# Shaping a minibinder against a PTS EIIA subunit

The target is the PTS transporter subunit EIIA from Falsirhodobacter, possibly just one domain of it. Its binding site mixes hydrophobic side chains with arginines, histidines and other polar groups. A binder must cover the greasy surface while compensating any polar group it takes away from water. Every structure and binding outcome here comes from computer prediction, not experiment.

Target sequence: MTLSDLIRPEGVMLDVEVADKAALLEMLSDRAAQLWPLDRDKVLAKLIRREKLGSTGVGNGIALPHGPCAGLEAPALLFARLKPPIDFQSVDDRPVDLVLMLLLPKDNPAQHLSVLSMAARVLRQEDVAKALRHCDAEAVPGLIQRGAVAADEELRDGP

Starting binder, 87 residues: SRKEFSEEFLKEILKLILEAARKNDKEALAFLVKFIKEKMDKKSLKKMLKLVKKALKKPKNSNQFFNLTAMVMVITDFIAEVEEEEQ

The two are predicted to dock like this:
Amino acid sequence: MTLSDLIRPEGVMLDVEVADKAALLEMLSDRAAQLWPLDRDKVLAKLIRREKLGSTGVGNGIALPHGPCAGLEAPALLFARLKPPIDFQSVDDRPVDLVLMLLLPKDNPAQHLSVLSMAARVLRQEDVAKALRHCDAEAVPGLIQRGAVAADEELRDGP
Amino acid sequence: SRKEFSEEFLKEILKLILEAARKNDKEALAFLVKFIKEKMDKKSLKKMLKLVKKALKKPKNSNQFFNLTAMVMVITDFIAEVEEEEQ
């Protein structure tokens, strides 16, 4: 199971306008409840609680809001491109315009580490991020797949 | 039940997790991550988080940078779960 396999076309939202982080988390929770059999308010509470302990903004305009959710057999992913970018209290103080939300199965915490690591690896590739900022919705899964392949080749071919 | 662990032990656990992640040793990683989630008290989790953030300031390579970045997020998730249990 690859990162791109987890992104459904219905989970891609481009050029979204939200006022701030709180509004973004509400939109993500609303959409998650539409696509998965999840309680919208429980998802939102998880995302808010997690963000309060430390921003999931990983730099370069990228955020990975996430949380564990009961009842999932596989990670549930939503991609959002924000226009304009919003303040996310990221590690590099750059406003966020690329968002990958990850709802993670509670019973596999090692999967959380590997999925979050790969998400950061893919989105922090400059050519992938640039393409995601200008692409149509249909291209998003393919761009993420190409980023994941490149990241895997780097791991295999490294010293 | 959860218990408190020494800083020296936490440094060793971090070293083992990074080695397991580098080797793609899924079984070792699953054991170590589950151990952290289930056996460490909140004080130890917060100490572990500080150690991971310190290591993130000077990562050895890009692979370690991304693994440490993910560890910050996962350990923070575990702290959140412990705090929910206390409520």

The binder engages mainly through helix 4, supported by helix 2. Each step applies mutations to the template, the best binder so far. They come in pairs, so an outcome belongs to both, and explanations are inferences.

## Step 1: F66E+M73D

Judged against the template, F66E+M73D is predicted to confer greatly diminished binding. Both positions lie in helix 4. Phe66 rests on the target's Ala120, Arg121 and Arg124, and Met73 on its Val58, Leu64, His66 and Leu116. The mutant cannot be placed reliably, so its contacts are unknown. Burying carboxylates in place of hydrophobic groups is probably too costly.

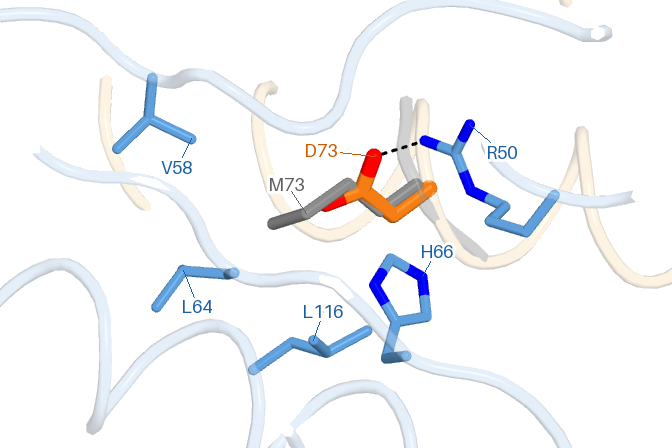
M73D near target Arg50, Val58, Leu64, His66 and Leu116, with the old side chain gray, the new one orange and target residues blue. Here and below, any dashes link polar atoms that lie close in one sampled model; the text counts only contacts that most of the models share.

## Step 2: K37R+F66M

Following K37R+F66M, the binder is predicted to bind much more weakly. In helix 2, Arg37 keeps lysine's hydrogen bond to the target's Lys106 backbone and its contact with Pro109. Met66 keeps phenylalanine's partners, though binder Ala70 loses target Leu113. So little change hardly explains the drop, but flexible methionine may fit less well than a flat ring.

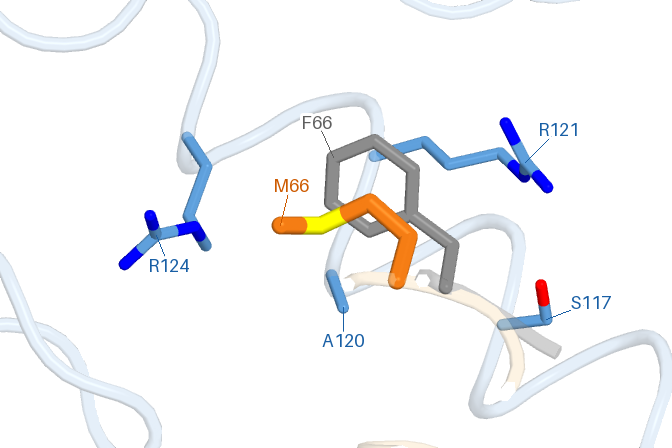
F66M beside target Ser117, Ala120, Arg121 and Arg124.

## Step 3: E19S+S62A

E19S+S62A confers diminished predicted binding. Position 19, in helix 1, has no stable target contact either way. Ser62, in helix 4, grazes target Arg121, whereas alanine does not, and binder Ala70 again loses target Leu113. The cause is unclear and may be indirect.

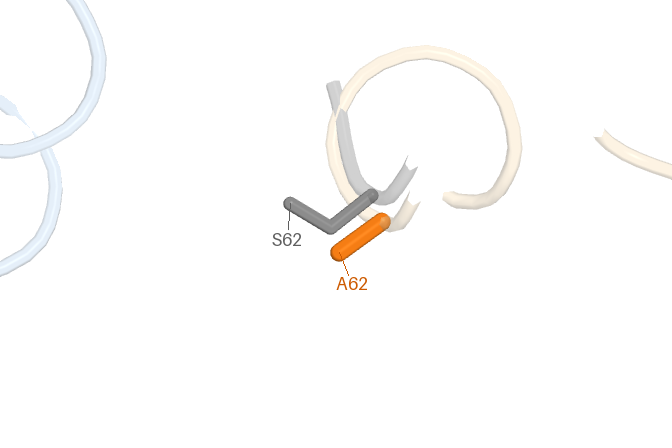
S62A, with no target residue near enough to draw.

## Step 4: L29F+E84A

With L29F+E84A, the modelled binding is weaker. Phe29, in helix 2, presses on target Ala110 and Leu113, which leucine only brushed. However, Ala84 in helix 4 gives up glutamate's salt bridges to target Lys46 and Arg49, and binder Asn63 and Asn67 each lose a hydrogen bond to target Arg121. The polar losses seem to outweigh the added packing.

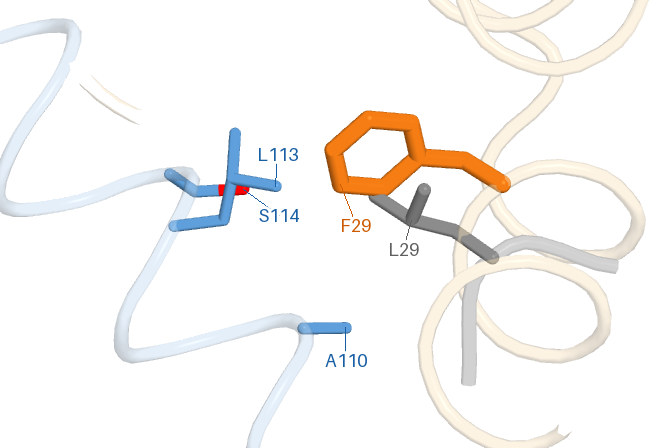
L29F beside target Ala110, Leu113 and Ser114.

## Step 5: N67F+M73L

Judged against the template, N67F+M73L is predicted to confer greatly improved binding. In helix 4, Asn67 hydrogen-bonded to target Ser117 and Arg121, while Phe67 instead lies against Leu113. Leu73 keeps target His66 and Leu116, trades Val58 and Leu64 for Thr56, and adds a backbone hydrogen bond to Arg50. Binder Lys37 also gains a salt bridge to target Asp107, although a few other contacts lapse.

Hydrogen bonds must repay the cost of shedding water, so hydrophobic burial may be worth more here. Leucine is also less flexible than methionine and may lose less freedom on binding. This design becomes the template.

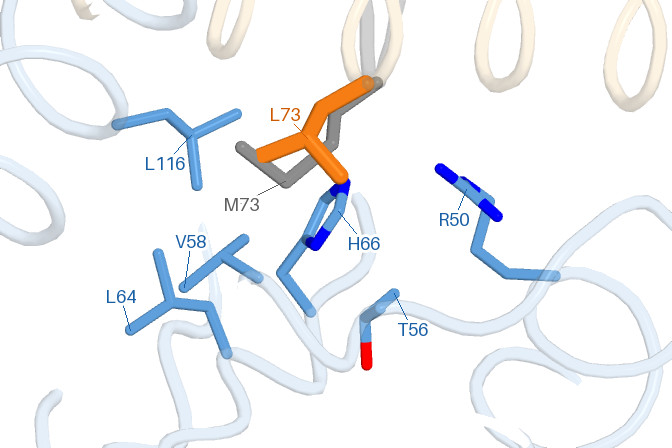
M73L among target Arg50, Thr56, Val58, Leu64, His66 and Leu116.

## Step 6: F78M+E84Q

Following F78M+E84Q, the binder is expected to bind more weakly. In helix 4, Met78 scarcely reaches target Pro109, which phenylalanine covered. Gln84 still touches target Arg49 but, being neutral, forms neither salt bridge. As in step 4, removing this charge accompanies a decline.

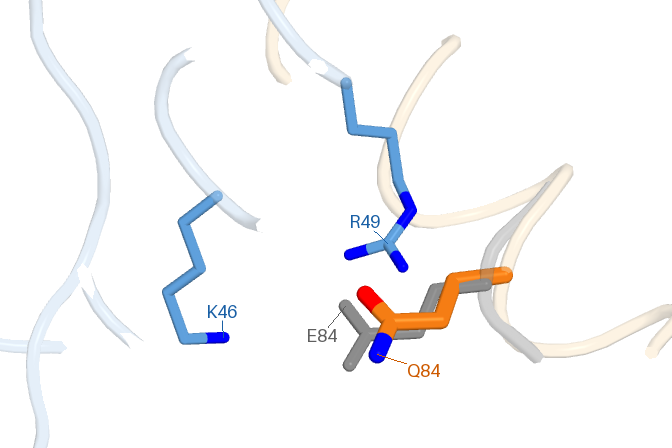
E84Q beside target Lys46 and Arg49.

## Step 7: F65D+V74F

F65D+V74F confers sharply diminished predicted binding. In helix 4, Asp65 replaces ring packing on target Arg124 with a salt bridge, and Phe74 adds target Pro109 to valine's partners, His112 and Leu113. Yet the Lys37 salt bridge and Asn63's hydrogen bond to target Arg121 disappear. The bulk at 74 may shift the binder, or the new ion pair may be a poor substitute for the ring.

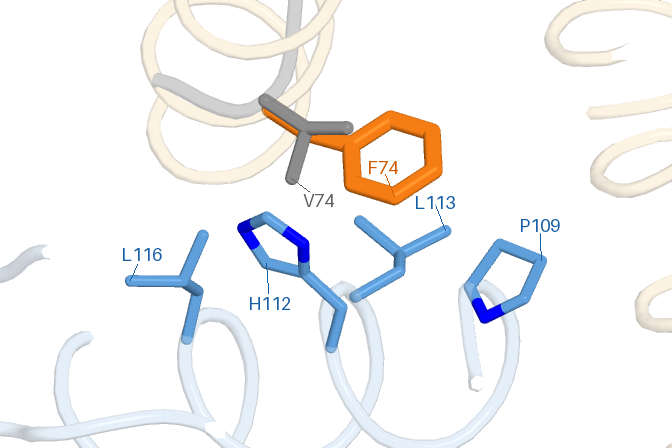
V74F beside target Pro109, His112, Leu113 and Leu116.

## Step 8: N63Q+F65W

With N63Q+F65W, the computed binding is weaker. In helix 4, Gln63 keeps the hydrogen bond to target Arg121 and adds one to Glu154, but loses asparagine's contact with Leu155. Trp65 rests on target Arg124 as phenylalanine did. The contacts offer no clear reason, though both larger side chains may fit less comfortably.

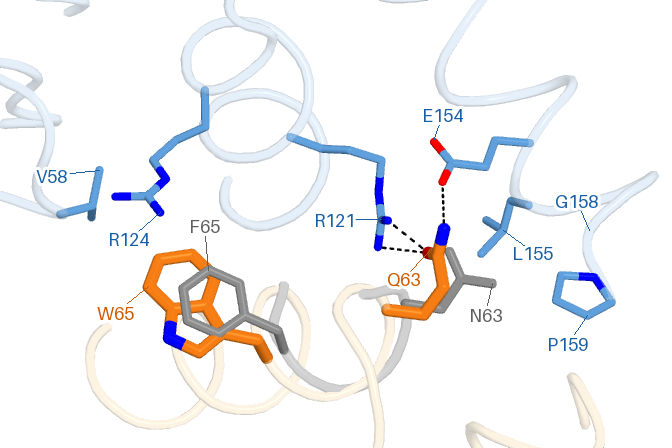
N63Q+F65W near target Val58, Arg121, Arg124, Glu154 and Leu155.

## Step 9: N61Y+V74I

Judged against the template, N61Y+V74I is predicted to confer greatly diminished binding. Loop residue Asn61 skims target Pro159, whereas tyrosine finds no lasting partner. Ile74 keeps valine's contacts, but binder Asn63 loses target Arg121 and Leu155. Both enlargements at 74 coincide with large losses, suggesting limited room, although their companion mutations could be responsible.

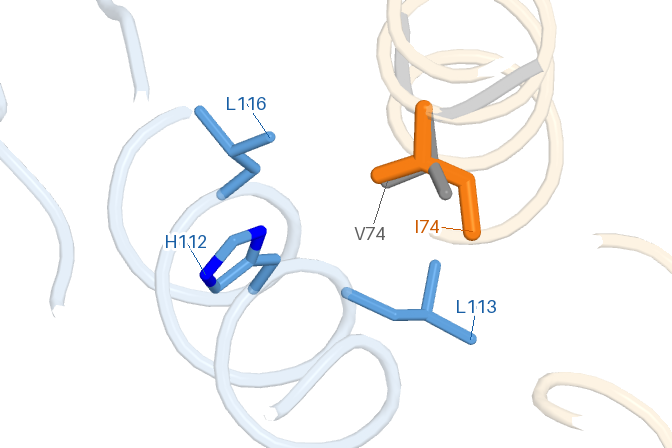
V74I beside target His112, Leu113 and Leu116.

## Step 10: A30I+S62Y

Following A30I+S62Y, the binder is predicted to bind more weakly. Ile30, in helix 2, firms up alanine's faint contact with target Ala110. Tyr62 loses serine's light touch on target Arg121 and Glu154, and the Lys37 salt bridge goes. Since the alanine design also declined, a small polar residue may suit position 62.

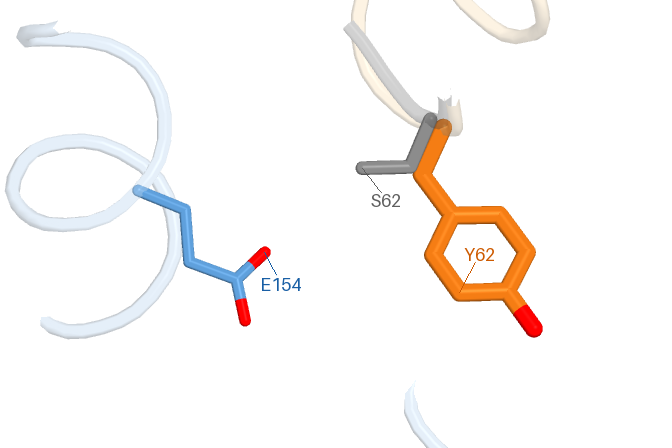
S62Y near target Glu154.

## Step 11: K37Y+Q64M

K37Y+Q64M confers diminished predicted binding. Tyr37 keeps target Pro109 but replaces the salt bridge to Asp107 with a hydrogen bond, plausibly a weaker match for a carboxylate. Position 64, in helix 4, makes no stable contact either way. Further off, binder Met71 loses target Leu113, and binder Glu84 its bridge to target Lys46.

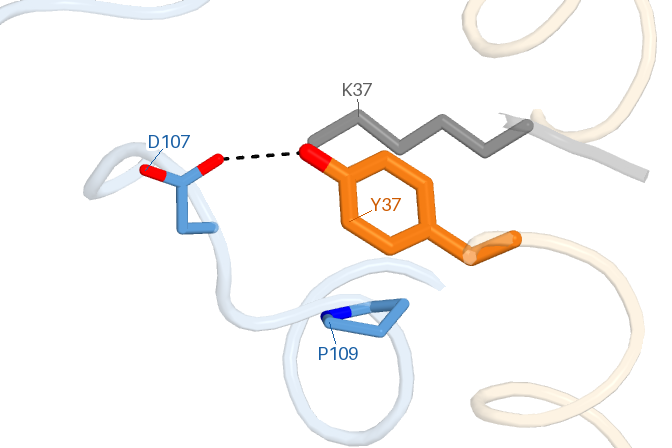
K37Y beside target Asp107 and Pro109.

## Step 12: K34Y+V72A

With K34Y+V72A, the modelled binding is weaker. Lys34 in helix 2 and Val72 in helix 4 only graze target Pro109 and Arg50, respectively, and their replacements lose even that. The Lys37 salt bridge also breaks, so these peripheral residues may help position their neighbors.

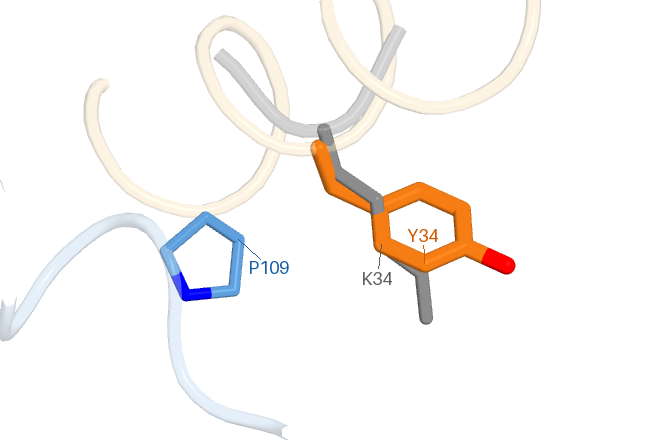
K34Y near target Pro109.

## Step 13: A21W+F65Y

Judged against the template, A21W+F65Y is predicted to confer greatly diminished binding. In helix 1, Trp21 just reaches target Leu155, where alanine had no contact. Tyr65 largely loses phenylalanine's packing on target Arg124. That loss may matter, or the bulky tryptophan may disturb the binder's fold.

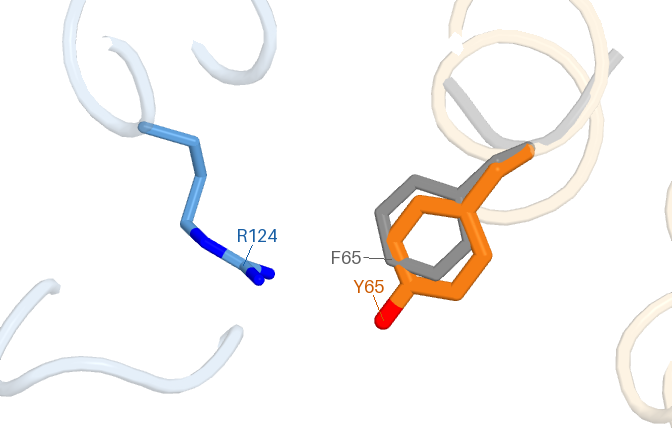
F65Y beside target Arg124.

## Step 14: R22F+Q64M

Following R22F+Q64M, the binder is expected to bind much more weakly. Phe22, in helix 1, and Met64 both settle on target Pro159, where their predecessors had no stable contact, while the Lys37 salt bridge is lost. Pro159 ends the target chain shown and may be too mobile to reward packing.

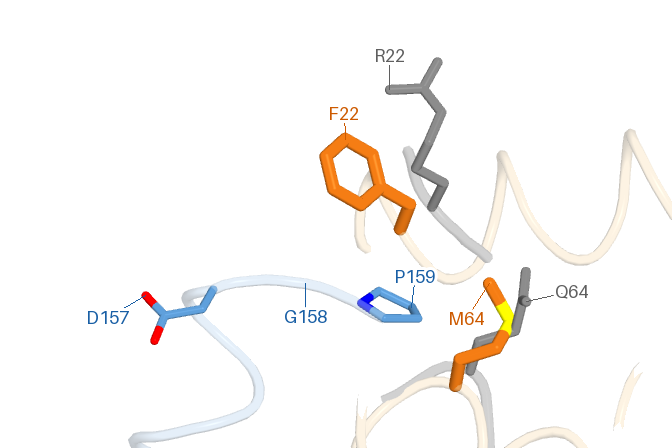
R22F+Q64M near target Asp157, Gly158 and Pro159.

## Step 15: Q64E+M71F

Q64E+M71F confers improved predicted binding. Glu64, like glutamine, has no stable target contact. In helix 4, Phe71 takes over methionine's place on target Leu113, which binder Phe67 now leaves. Binder Val33 gains target Ala110 and Leu113, and binder Asn24 gains target Leu155. The rigid ring may organize this hydrophobic patch, though glutamate could help by attracting the target's arginines from a distance.

A hydrogen bond from the Phe66 backbone to target Ser117 vanishes here, as in most of steps 6 to 14, so its loss is a poor explanation for those declines. This design becomes the template.

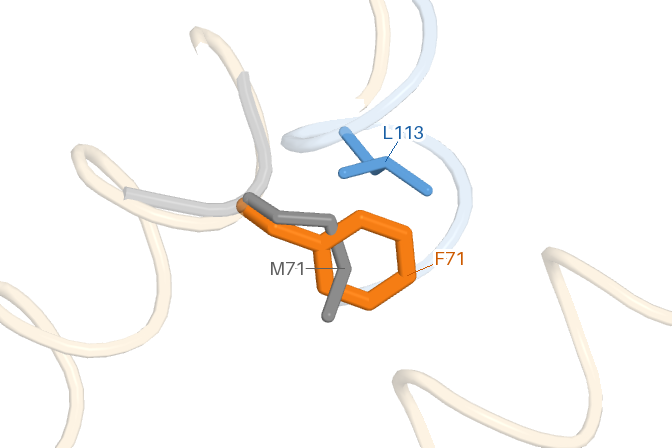
M71F beside target Leu113.

## Step 16: N63G+F66W

With N63G+F66W, the computed binding is much weaker. Gly63 cannot make asparagine's hydrogen bond to target Arg121 and may loosen the helix. Trp66 keeps target Arg121 and Arg124 but trades Ala120 for Val58, while binder Phe65 loses target Arg124. The larger ring may be crowding its neighbor.

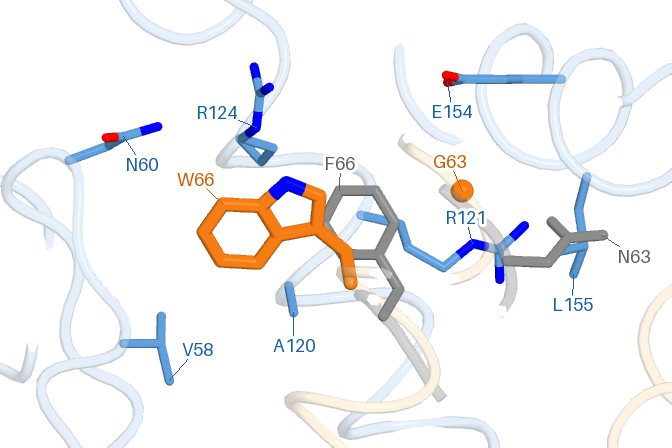
N63G+F66W near target Val58, Ala120, Arg121, Arg124, Glu154 and Leu155.

## What this target wants

The best design comes from step 15 and carries Q64E+N67F+M71F+M73L. Its interface is modelled with confidence, and its predicted binding is far better than the starting binder's.

Final binder: SRKEFSEEFLKEILKLILEAARKNDKEALAFLVKFIKEKMDKKSLKKMLKLVKKALKKPKNSNEFFFLTAFVLVITDFIAEVEEEEQ

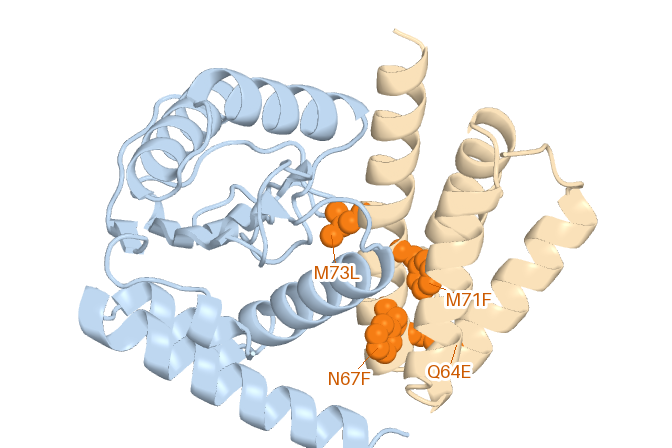
The final complex, with the target pale blue, the binder pale orange and side chains that differ from the start as orange spheres.

The predictions favor a closely fitted hydrophobic face on helix 4. Binder Phe65 and Phe66 lie against target Arg124, with Phe66 also covering Ala120 and Arg121. Phe67 ends up on target Ser117 and Leu155, Leu73 on Thr56, His66 and Leu116, and Phe78 on Pro109. Binder Val33, Ala70, Phe71 and Val74 surround target Leu113.

Around this face, the predictions favor matched polar groups. Binder Lys37 pairs with target Asp107, Asp77 with Arg50 and His66, and Glu84 with Lys46 and Arg49. Small polar Ser62 and Asn63 hydrogen-bond to target Glu154 and Arg121, respectively.

With the caveat that no mutation was tested alone, the predictions argue against acids on the hydrophobic face, replacing Phe65 or Phe66, enlarging Val74, neutralizing Lys37 or Glu84, and adding bulky residues at the periphery merely to gain contacts.